Interviewer: How does a binder grip a surface where greasy leucines sit among charged lysines? That is the problem at this site on a pyridoxamine 5'-phosphate oxidase family protein.

The target: MAKPDIRKVIGEYLEEAKLMCLATSKDNKPWACTVWYVHDEDWNLYFISQKARRHSIELKENPNVAGTIVLPHVKGSGEKVRGLQFEGTARACKLTELMKAHKLYISKYELAEDIPKLELLKLSLSYTYYKITPSVIVLFDEINFPDEPRQELVLK

The starting 92-residue minibinder: DEEIDELVQILANVTDEISEDELRALVEFLIEEFVKELEKGESTEEQLFEIVKVLISKLRGDDDEEEVEKEAEKFFELLMKVIKKRMRERRR

Co-folded model of the target and the binder:
């Protein structure tokens, strides 16, 4: 029997899920928030948020972040778990990264209307896209890896 | 156009990640859109300056407010000269 490809499964789960729980910290005090995300072909993660939010302020001072992406459960306890954990660094997107993230956002959430570029720049007065570059991704997958559900992938 | 070349050069000094052709396209885009905004009265010059500051910050990839404002002032002064010239020409 062929073993499931860890990279393929991670890619499928990144595409399937929509929300992530993102952890930031300052002065040894953690914070967690839930954001809509997108990903690129290198598994960088992107989200848009107000510059004034606590997590936005914290990641500017401490770029080290972590997070989880859990695929939904219907019944709850006892259901097989599928999800991702990650750690990495976060920063505000540069212009080209912002444009890329915006296109990914339109595609993933099937938005019919393209926002004019000037309106996107106006939005950037108080909001920005952030880029998370993971260094480690953990797949926890009781469906594809029932005997050893935790599969760790170290990235660069 | 000499003024367009100067605008492109100011942006090229801010970033090395975007080609000169793409920066030229960006400059022409800003001129066209800002002309529209001002003719319709939908934005003030002060509001357009704030947009330019955001753009410079995104091109630099950092939040150095002092340097961003300095570079934005330089770019915006010349940009508005070109915009006002184009607005006069369109009214003929």
């Amino acid at each position: 029997m062929a073993k499931p490809d860890i990279r393929k499964v991670i890619g499928e789960y990144l595409e399937e899920a929509k929300l992530m729980c993102l952890a930031t910290s300052k002065d040894n005090k953690p914070w967690a928030c839930t954001v809509w995300y997108v990903h690129d072909e290198d598994w960088n993660l992107y989200f848009i948020s107000q510059k004034a939010r606590r997590h936005s302020i914290e990641l500017k001072e401490n770029p080290n972040v972590a997070g989880t992406i859990v695929l939904p459960h219907v019944k709850g306890s006892g259901e097989k778990v599928r999800g991702l954990q990650f750690e990495g660094t976060a920063r505000a997107c540069k212009l080209t990264e912002l444009m890329k993230a915006h296109k990914l956002y339109i595609s993933k959430y099937e938005l019919a209307e393209d926002i004019p570029k000037l309106e996107l720049l106006k939005l950037s007065l108080s909001y920005t896209y952030y880029k998370i570059t993971p260094s480690v991704i953990v797949l926890f997958d009781e469906i594809n890896f029932p005997d050893e559900p935790r599969q760790e992938l170290v990235l660069k | 156009d000499e003024e367009i070349d100067e605008l492109v050069q100011i942006l090229a000094n801010v970033t090395d990640e975007i080609s000169e052709d793409e920066l030229r396209a960006l400059v022409e885009f800003l001129i066209e859109e800002f002309v529209k905004e001002l003719e319709k009265g939908e934005s003030t010059e002060e509001q357009l300056f704030e947009i330019v500051k955001v753009l410079i910050s995104k091109l630099r990839g950092d939040d150095d407010e002092e340097e961003v404002e300095k570079e934005a002032e330089k770019f915006f002064e010349l940009l508005m000269k070109v915009i006002k010239k184009r607005m006069r020409e369109r009214r003929r």

Designer: It has to cover the leucines without stranding the charges. Every structure and binding effect here comes from computation, not experiment. Each candidate edits the template, the best binder so far, and is compared with it.

Interviewer: Binder Glu37 touches target Leu118 and pairs with Lys122; binder Arg60 grazes target Lys94. Do Glu37Leu and Arg60Phe compromise recognition?

Designer: Yes, predicted recognition is badly compromised. No reliable binding position emerges. Losing the salt bridge may contribute, though neither edit is tested alone.

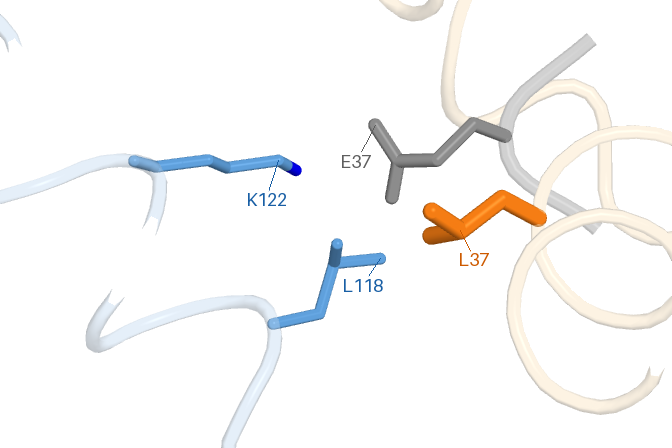
Glu37Leu beside target Leu118 and Lys122, with the old side chain gray, the new orange and target residues blue. Dashes in these pictures mark polar contacts in a single prediction; a bond that most other predictions lack is treated as absent in the text.

Interviewer: Glu17 pairs with target Lys94, Glu33 skims target Leu118, and Ile51 rests on target Leu121 and Lys122. Briefly, how do Glu17Tyr, Glu33Met and Ile51Trp change binding?

Designer: They severely erode predicted binding. The complex is uncertain, but tyrosine gives up a charge pair, and tryptophan may crowd the target helix.

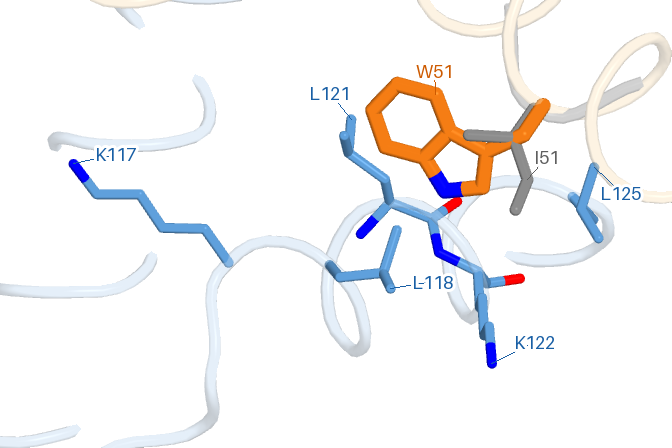
Ile51Trp, overlaid on the template's pose, near target Leu121 and Lys122.

Interviewer: Lys58 lies against target Leu95 and Leu98, hydrogen-bonding to Thr128 and, backbone to backbone, to Leu95. Is binding lower or higher after Lys58Asp, with Glu33Ser near target Leu118?

Designer: Far lower in the prediction, with no dependable placement. Aspartate probably suits those leucines poorly, lacking lysine's long hydrocarbon stem.

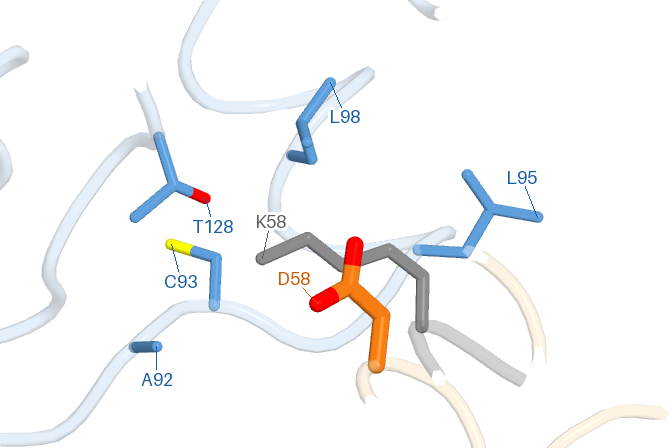
Lys58Asp with target Leu95, Leu98 and Thr128.

Interviewer: Say we make Glu17Asp, in the loop facing target Lys94, and Ala72Gly, in helix 4 without steady target contact. Gain, loss or no real change?

Designer: A predicted gain, and this becomes the template. Asp17 keeps the salt bridge but no longer packs against the lysine, while Gly72 stays off the interface. These contacts don't explain the improvement.

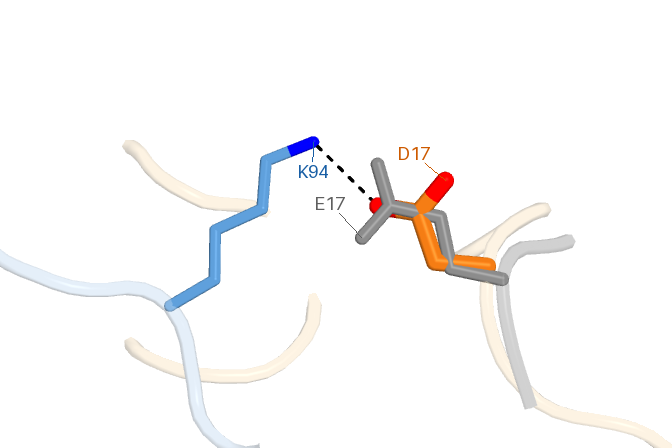
Glu17Asp facing target Lys94.

Interviewer: Phe34 covers target Leu118, Gly61 brushes target Lys94, and Asp63 pairs with target Lys60. Do Phe34Asp, Gly61Ala and Asp63Glu make the association less stable?

Designer: Yes, much less stable as modelled, with no trustworthy arrangement. Replacing a ring with a charge against leucine is the likeliest culprit.

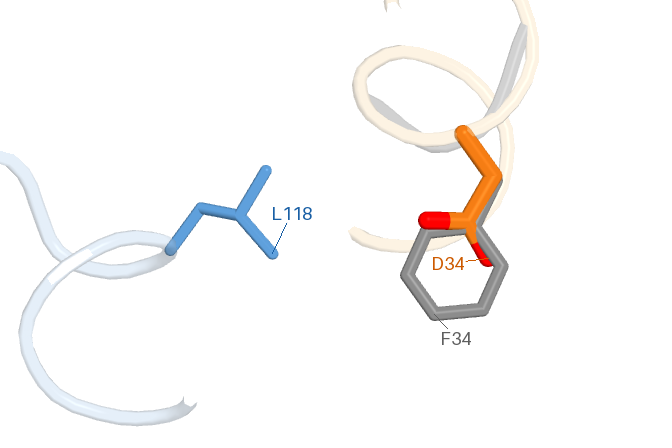
Phe34Asp, overlaid on the template's pose, beside target Leu118.

Interviewer: Phe29 touches target Lys117 and Leu118, Glu46 has no lasting contact, and Lys58 meets target Leu95 and Leu98. Does recognition suffer with Phe29Glu, Glu46Ala and Lys58Leu?

Designer: No, predicted recognition improves greatly, giving a new template. Glu29 forms a salt bridge with target Lys117 and hydrogen-bonds to its backbone. Leu58 keeps both leucine contacts and the backbone bond, and Ala46 stays clear. Binder Leu26 now reaches target Lys117, and binder Glu33 and Ile51 pack against target Leu118, while binder Leu55 leaves target Leu95. Matching acid to lysine and leucine to leucines plausibly helps, but the credit can't be divided.

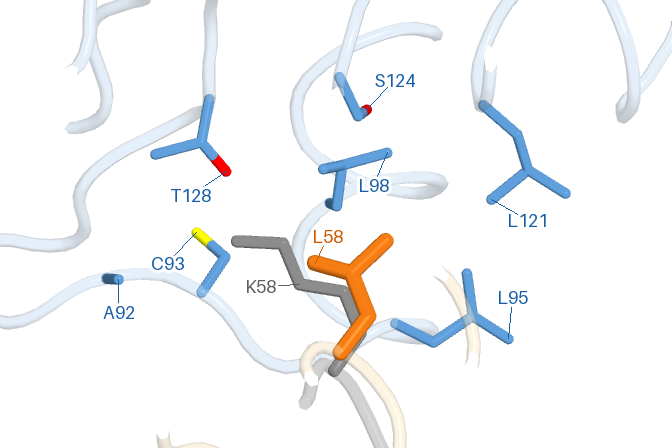
Lys58Leu among target Leu95, Leu98 and Leu121.

Interviewer: Phe34 sits on target Leu118, and Leu55 on target Leu121. What do Phe34Arg and Leu55Tyr do?

Designer: They sharply weaken computed binding and leave the placement unresolved. Both bring polar groups to leucine contacts, where shedding water is probably costly.

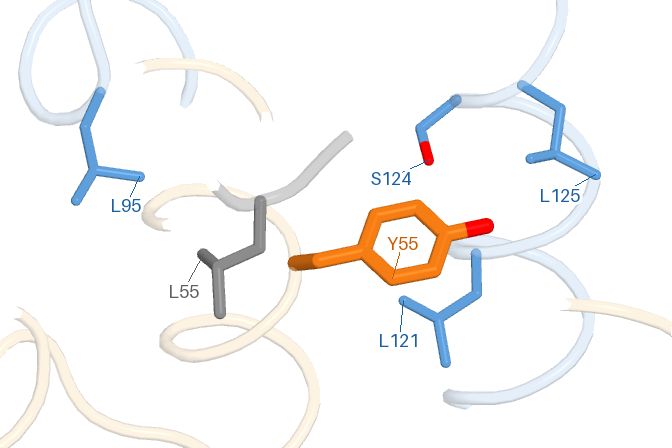
Leu55Tyr near target Leu95 and Leu121.

Interviewer: In helix 2, Leu26 contacts target Lys117 and Leu30 just reaches target Leu121. Lower or higher after Leu26Phe and Leu30Trp?

Designer: Predicted binding is much lower. Phe26 trades target Lys117 for Leu95 and Met99, and Trp30 settles against target Leu121. The rings find hydrophobic partners, but their bulk may disturb the fit.

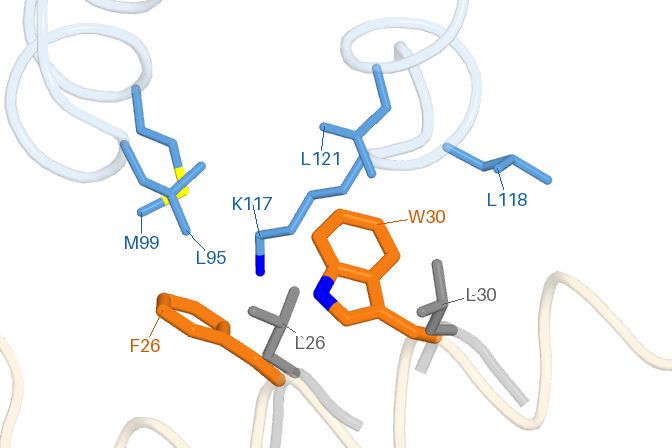
Leu26Phe and Leu30Trp with target Leu95, Met99, Lys117 and Leu121.

Interviewer: Asp17 and Glu29 pair with target Lys94 and Lys117, and Glu33 leans on target Leu118. Suppose Asp17Thr, Glu29Gln and Glu33Asp: gain, loss or neither?

Designer: A large predicted loss, without a credible complex. Threonine and glutamine can hydrogen-bond but cannot form salt bridges, which may be the cost.

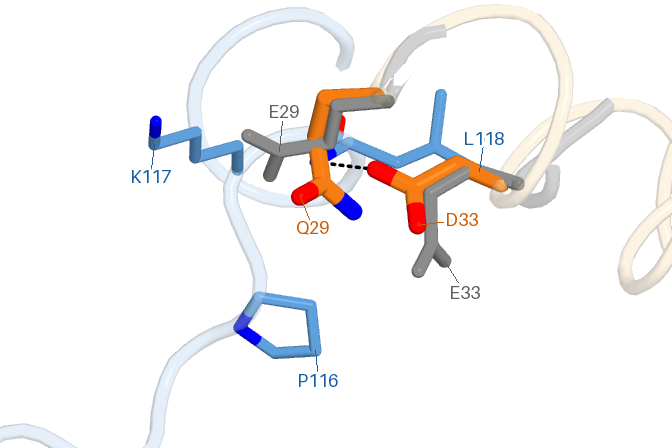
Glu29Gln and Glu33Asp near target Lys117 and Leu118.

Interviewer: In helix 3, Glu50 skims target Leu125 and Arg60 skims target Lys94. Do Glu50Gln and Arg60Glu destabilize the association?

Designer: No, predicted stability is about the same, and the template stays. Both contacts remain glancing, presumably too slight for charge to matter much.

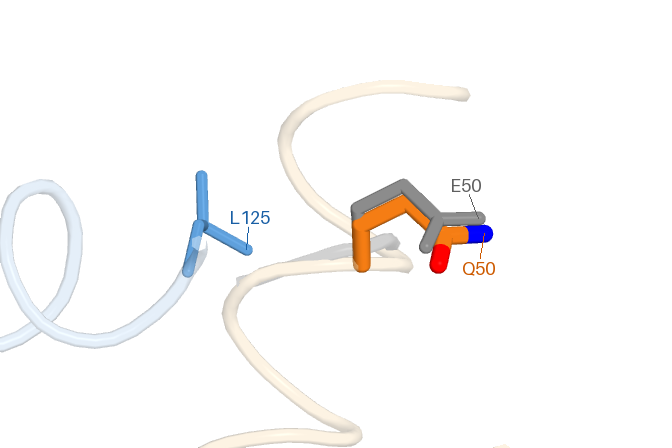
Glu50Gln beside target Leu125.

Interviewer: Glu33 rests on target Leu118, while loop residues Ser43 and Gly61 graze target Lys122 and Lys94. Do Glu33Arg, Ser43Trp and Gly61Ser compromise recognition?

Designer: Yes, heavily in the prediction, which finds no convincing fit. Arginine might repel target Lys117, or the loops may resist larger residues.

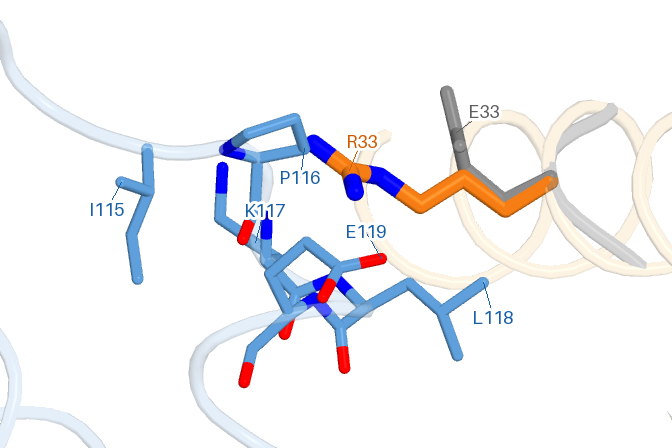
Glu33Arg, overlaid on the template's pose, near target Lys117, Leu118 and Glu119.

Interviewer: Leu26, Leu55 and Leu59 contact target Lys117, Leu121 and Leu95, respectively. How do Leu26Ala, Leu55Glu and Leu59Ile change binding?

Designer: They erode predicted binding drastically. The geometry is uncertain, but alanine removes packing surface and glutamate puts charge into a greasy contact.

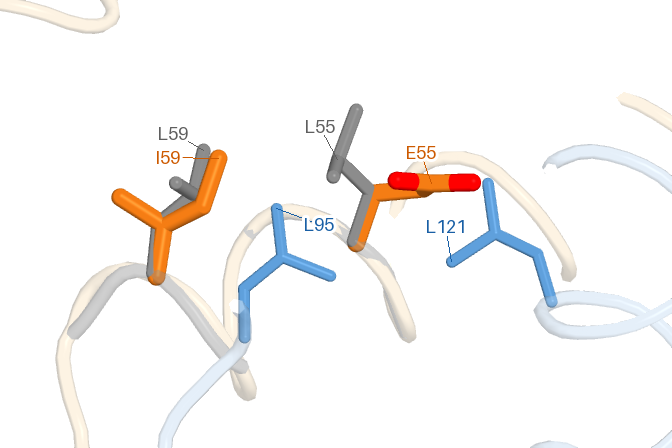
Leu55Glu and Leu59Ile, overlaid on the template's pose, with target Leu95 and Leu121.

Interviewer: Leu30 brushes target Leu121. Glu37 pairs with target Lys122, near the like-charged Glu119, and Leu58 holds target Leu95 and Leu98. Is binding lower or higher with Leu30Gln, Glu37Pro and Leu58Pro?

Designer: Far lower, the prediction says, with no settled position. Proline lacks a backbone hydrogen-bond donor and probably distorts both contacting helices.

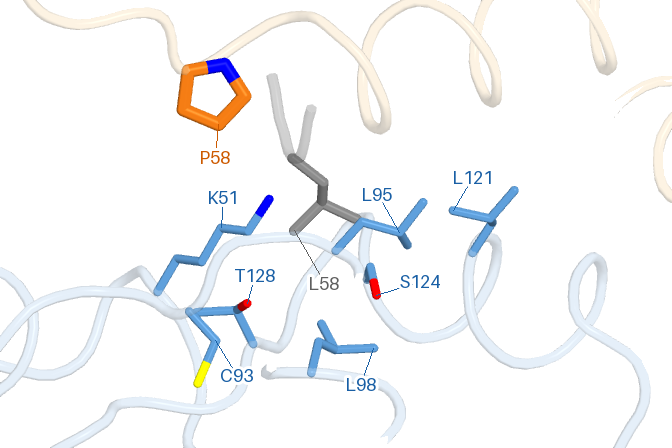
Leu58Pro, overlaid on the template's pose, near target Leu95 and Leu98.

Interviewer: Ile18 touches target Thr96, Glu33 touches target Leu118, and Glu77 has no steady partner. Say we introduce Ile18Met, Glu33Gly and Glu77Lys. Gain, loss or no real change?

Designer: A computed gain, so this is the new template. Met18 keeps the threonine contact, Gly33 only grazes the leucine, and Lys77 remains off the interface. Flexible methionine may fit better, or removing an acid beside leucine may help; the contacts don't decide.

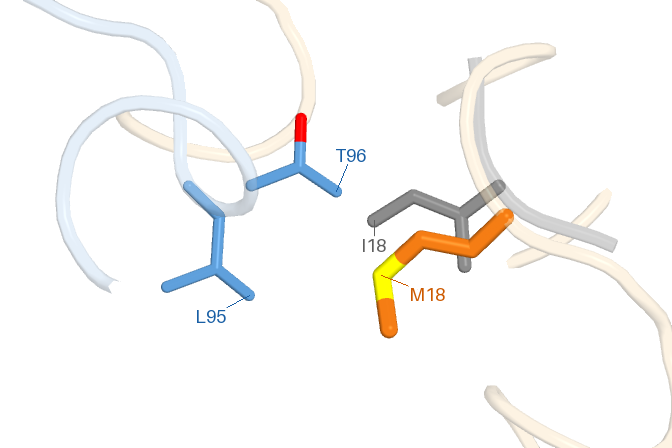
Ile18Met beside target Leu95 and Thr96.

Interviewer: Returning to Phe34 on target Leu118 and Leu55 on target Leu121, do Phe34Leu and Leu55Trp loosen the association?

Designer: Yes, markedly in the model. Leu34 keeps its contact and Trp55 adds target Leu95, but binder Glu37 and Ile51 lose target Leu118. Both replacements are hydrophobic, so shape seems to matter too.

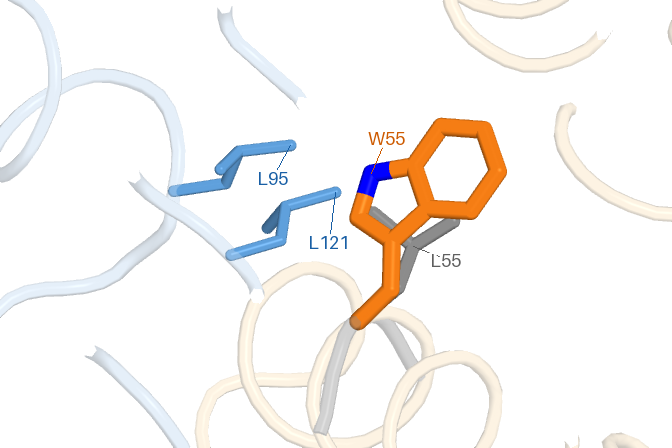
Leu55Trp with target Leu95 and Leu121.

Interviewer: Asp17 bridges to target Lys94, and Leu55 still meets target Leu121. Do Asp17Glu and Leu55Val compromise recognition?

Designer: Yes, predicted recognition declines. Glu17 keeps the bridge and packs against the lysine, and Val55 keeps its contact. However, binder Ile51 loses target Leu121, and binder Glu29 loses its hydrogen bond to target Lys117's backbone. The smaller valine may let the helices shift, though Glu17 could contribute.

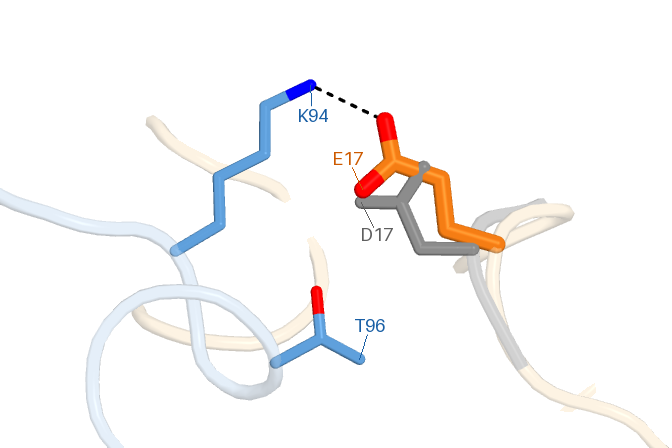
Asp17Glu near target Lys94 and Thr96.

Interviewer: Which design comes out best?

Designer: The one carrying Glu17Asp, Ile18Met, Phe29Glu, Glu33Gly, Glu46Ala, Lys58Leu, Ala72Gly and Glu77Lys. Its modelled interface is confident, and its predicted binding is far better than the starting design's.

Its sequence: DEEIDELVQILANVTDDMSEDELRALVEELIEGFVKELEKGESTEAQLFEIVKVLISLLRGDDDEEEVEKEGEKFFKLLMKVIKKRMRERRR

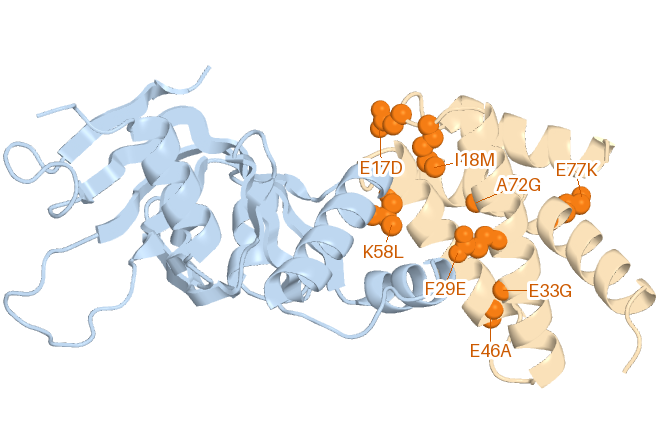
The final complex, target pale blue and binder pale orange, with side chains that differ from the start as orange spheres.

Interviewer: What does this target want from a binder?

Designer: The predictions favor a well-fitted hydrophobic center edged with acids. Binder Phe34 and Ile51 cover target Leu118, Ile51 and Leu55 meet target Leu121, and Val54 meets target Ser124 and Leu125. Binder Leu58 and Leu59 hold target Leu95, with Leu58 adding a backbone hydrogen bond, while binder Met18 and Leu26 rest on target Thr96 and Lys117. Around them, binder Asp17, Glu29, Glu37 and Asp63 pair with target Lys94, Lys117, Lys122 and Lys60, respectively.

Because the edits come in groups, individual preferences remain inferences. Still, the predictions favor keeping Phe34 and Leu55, and avoiding lost salt bridges, charges in the leucine patch, extra bulky rings at its center and prolines in the contacting helices.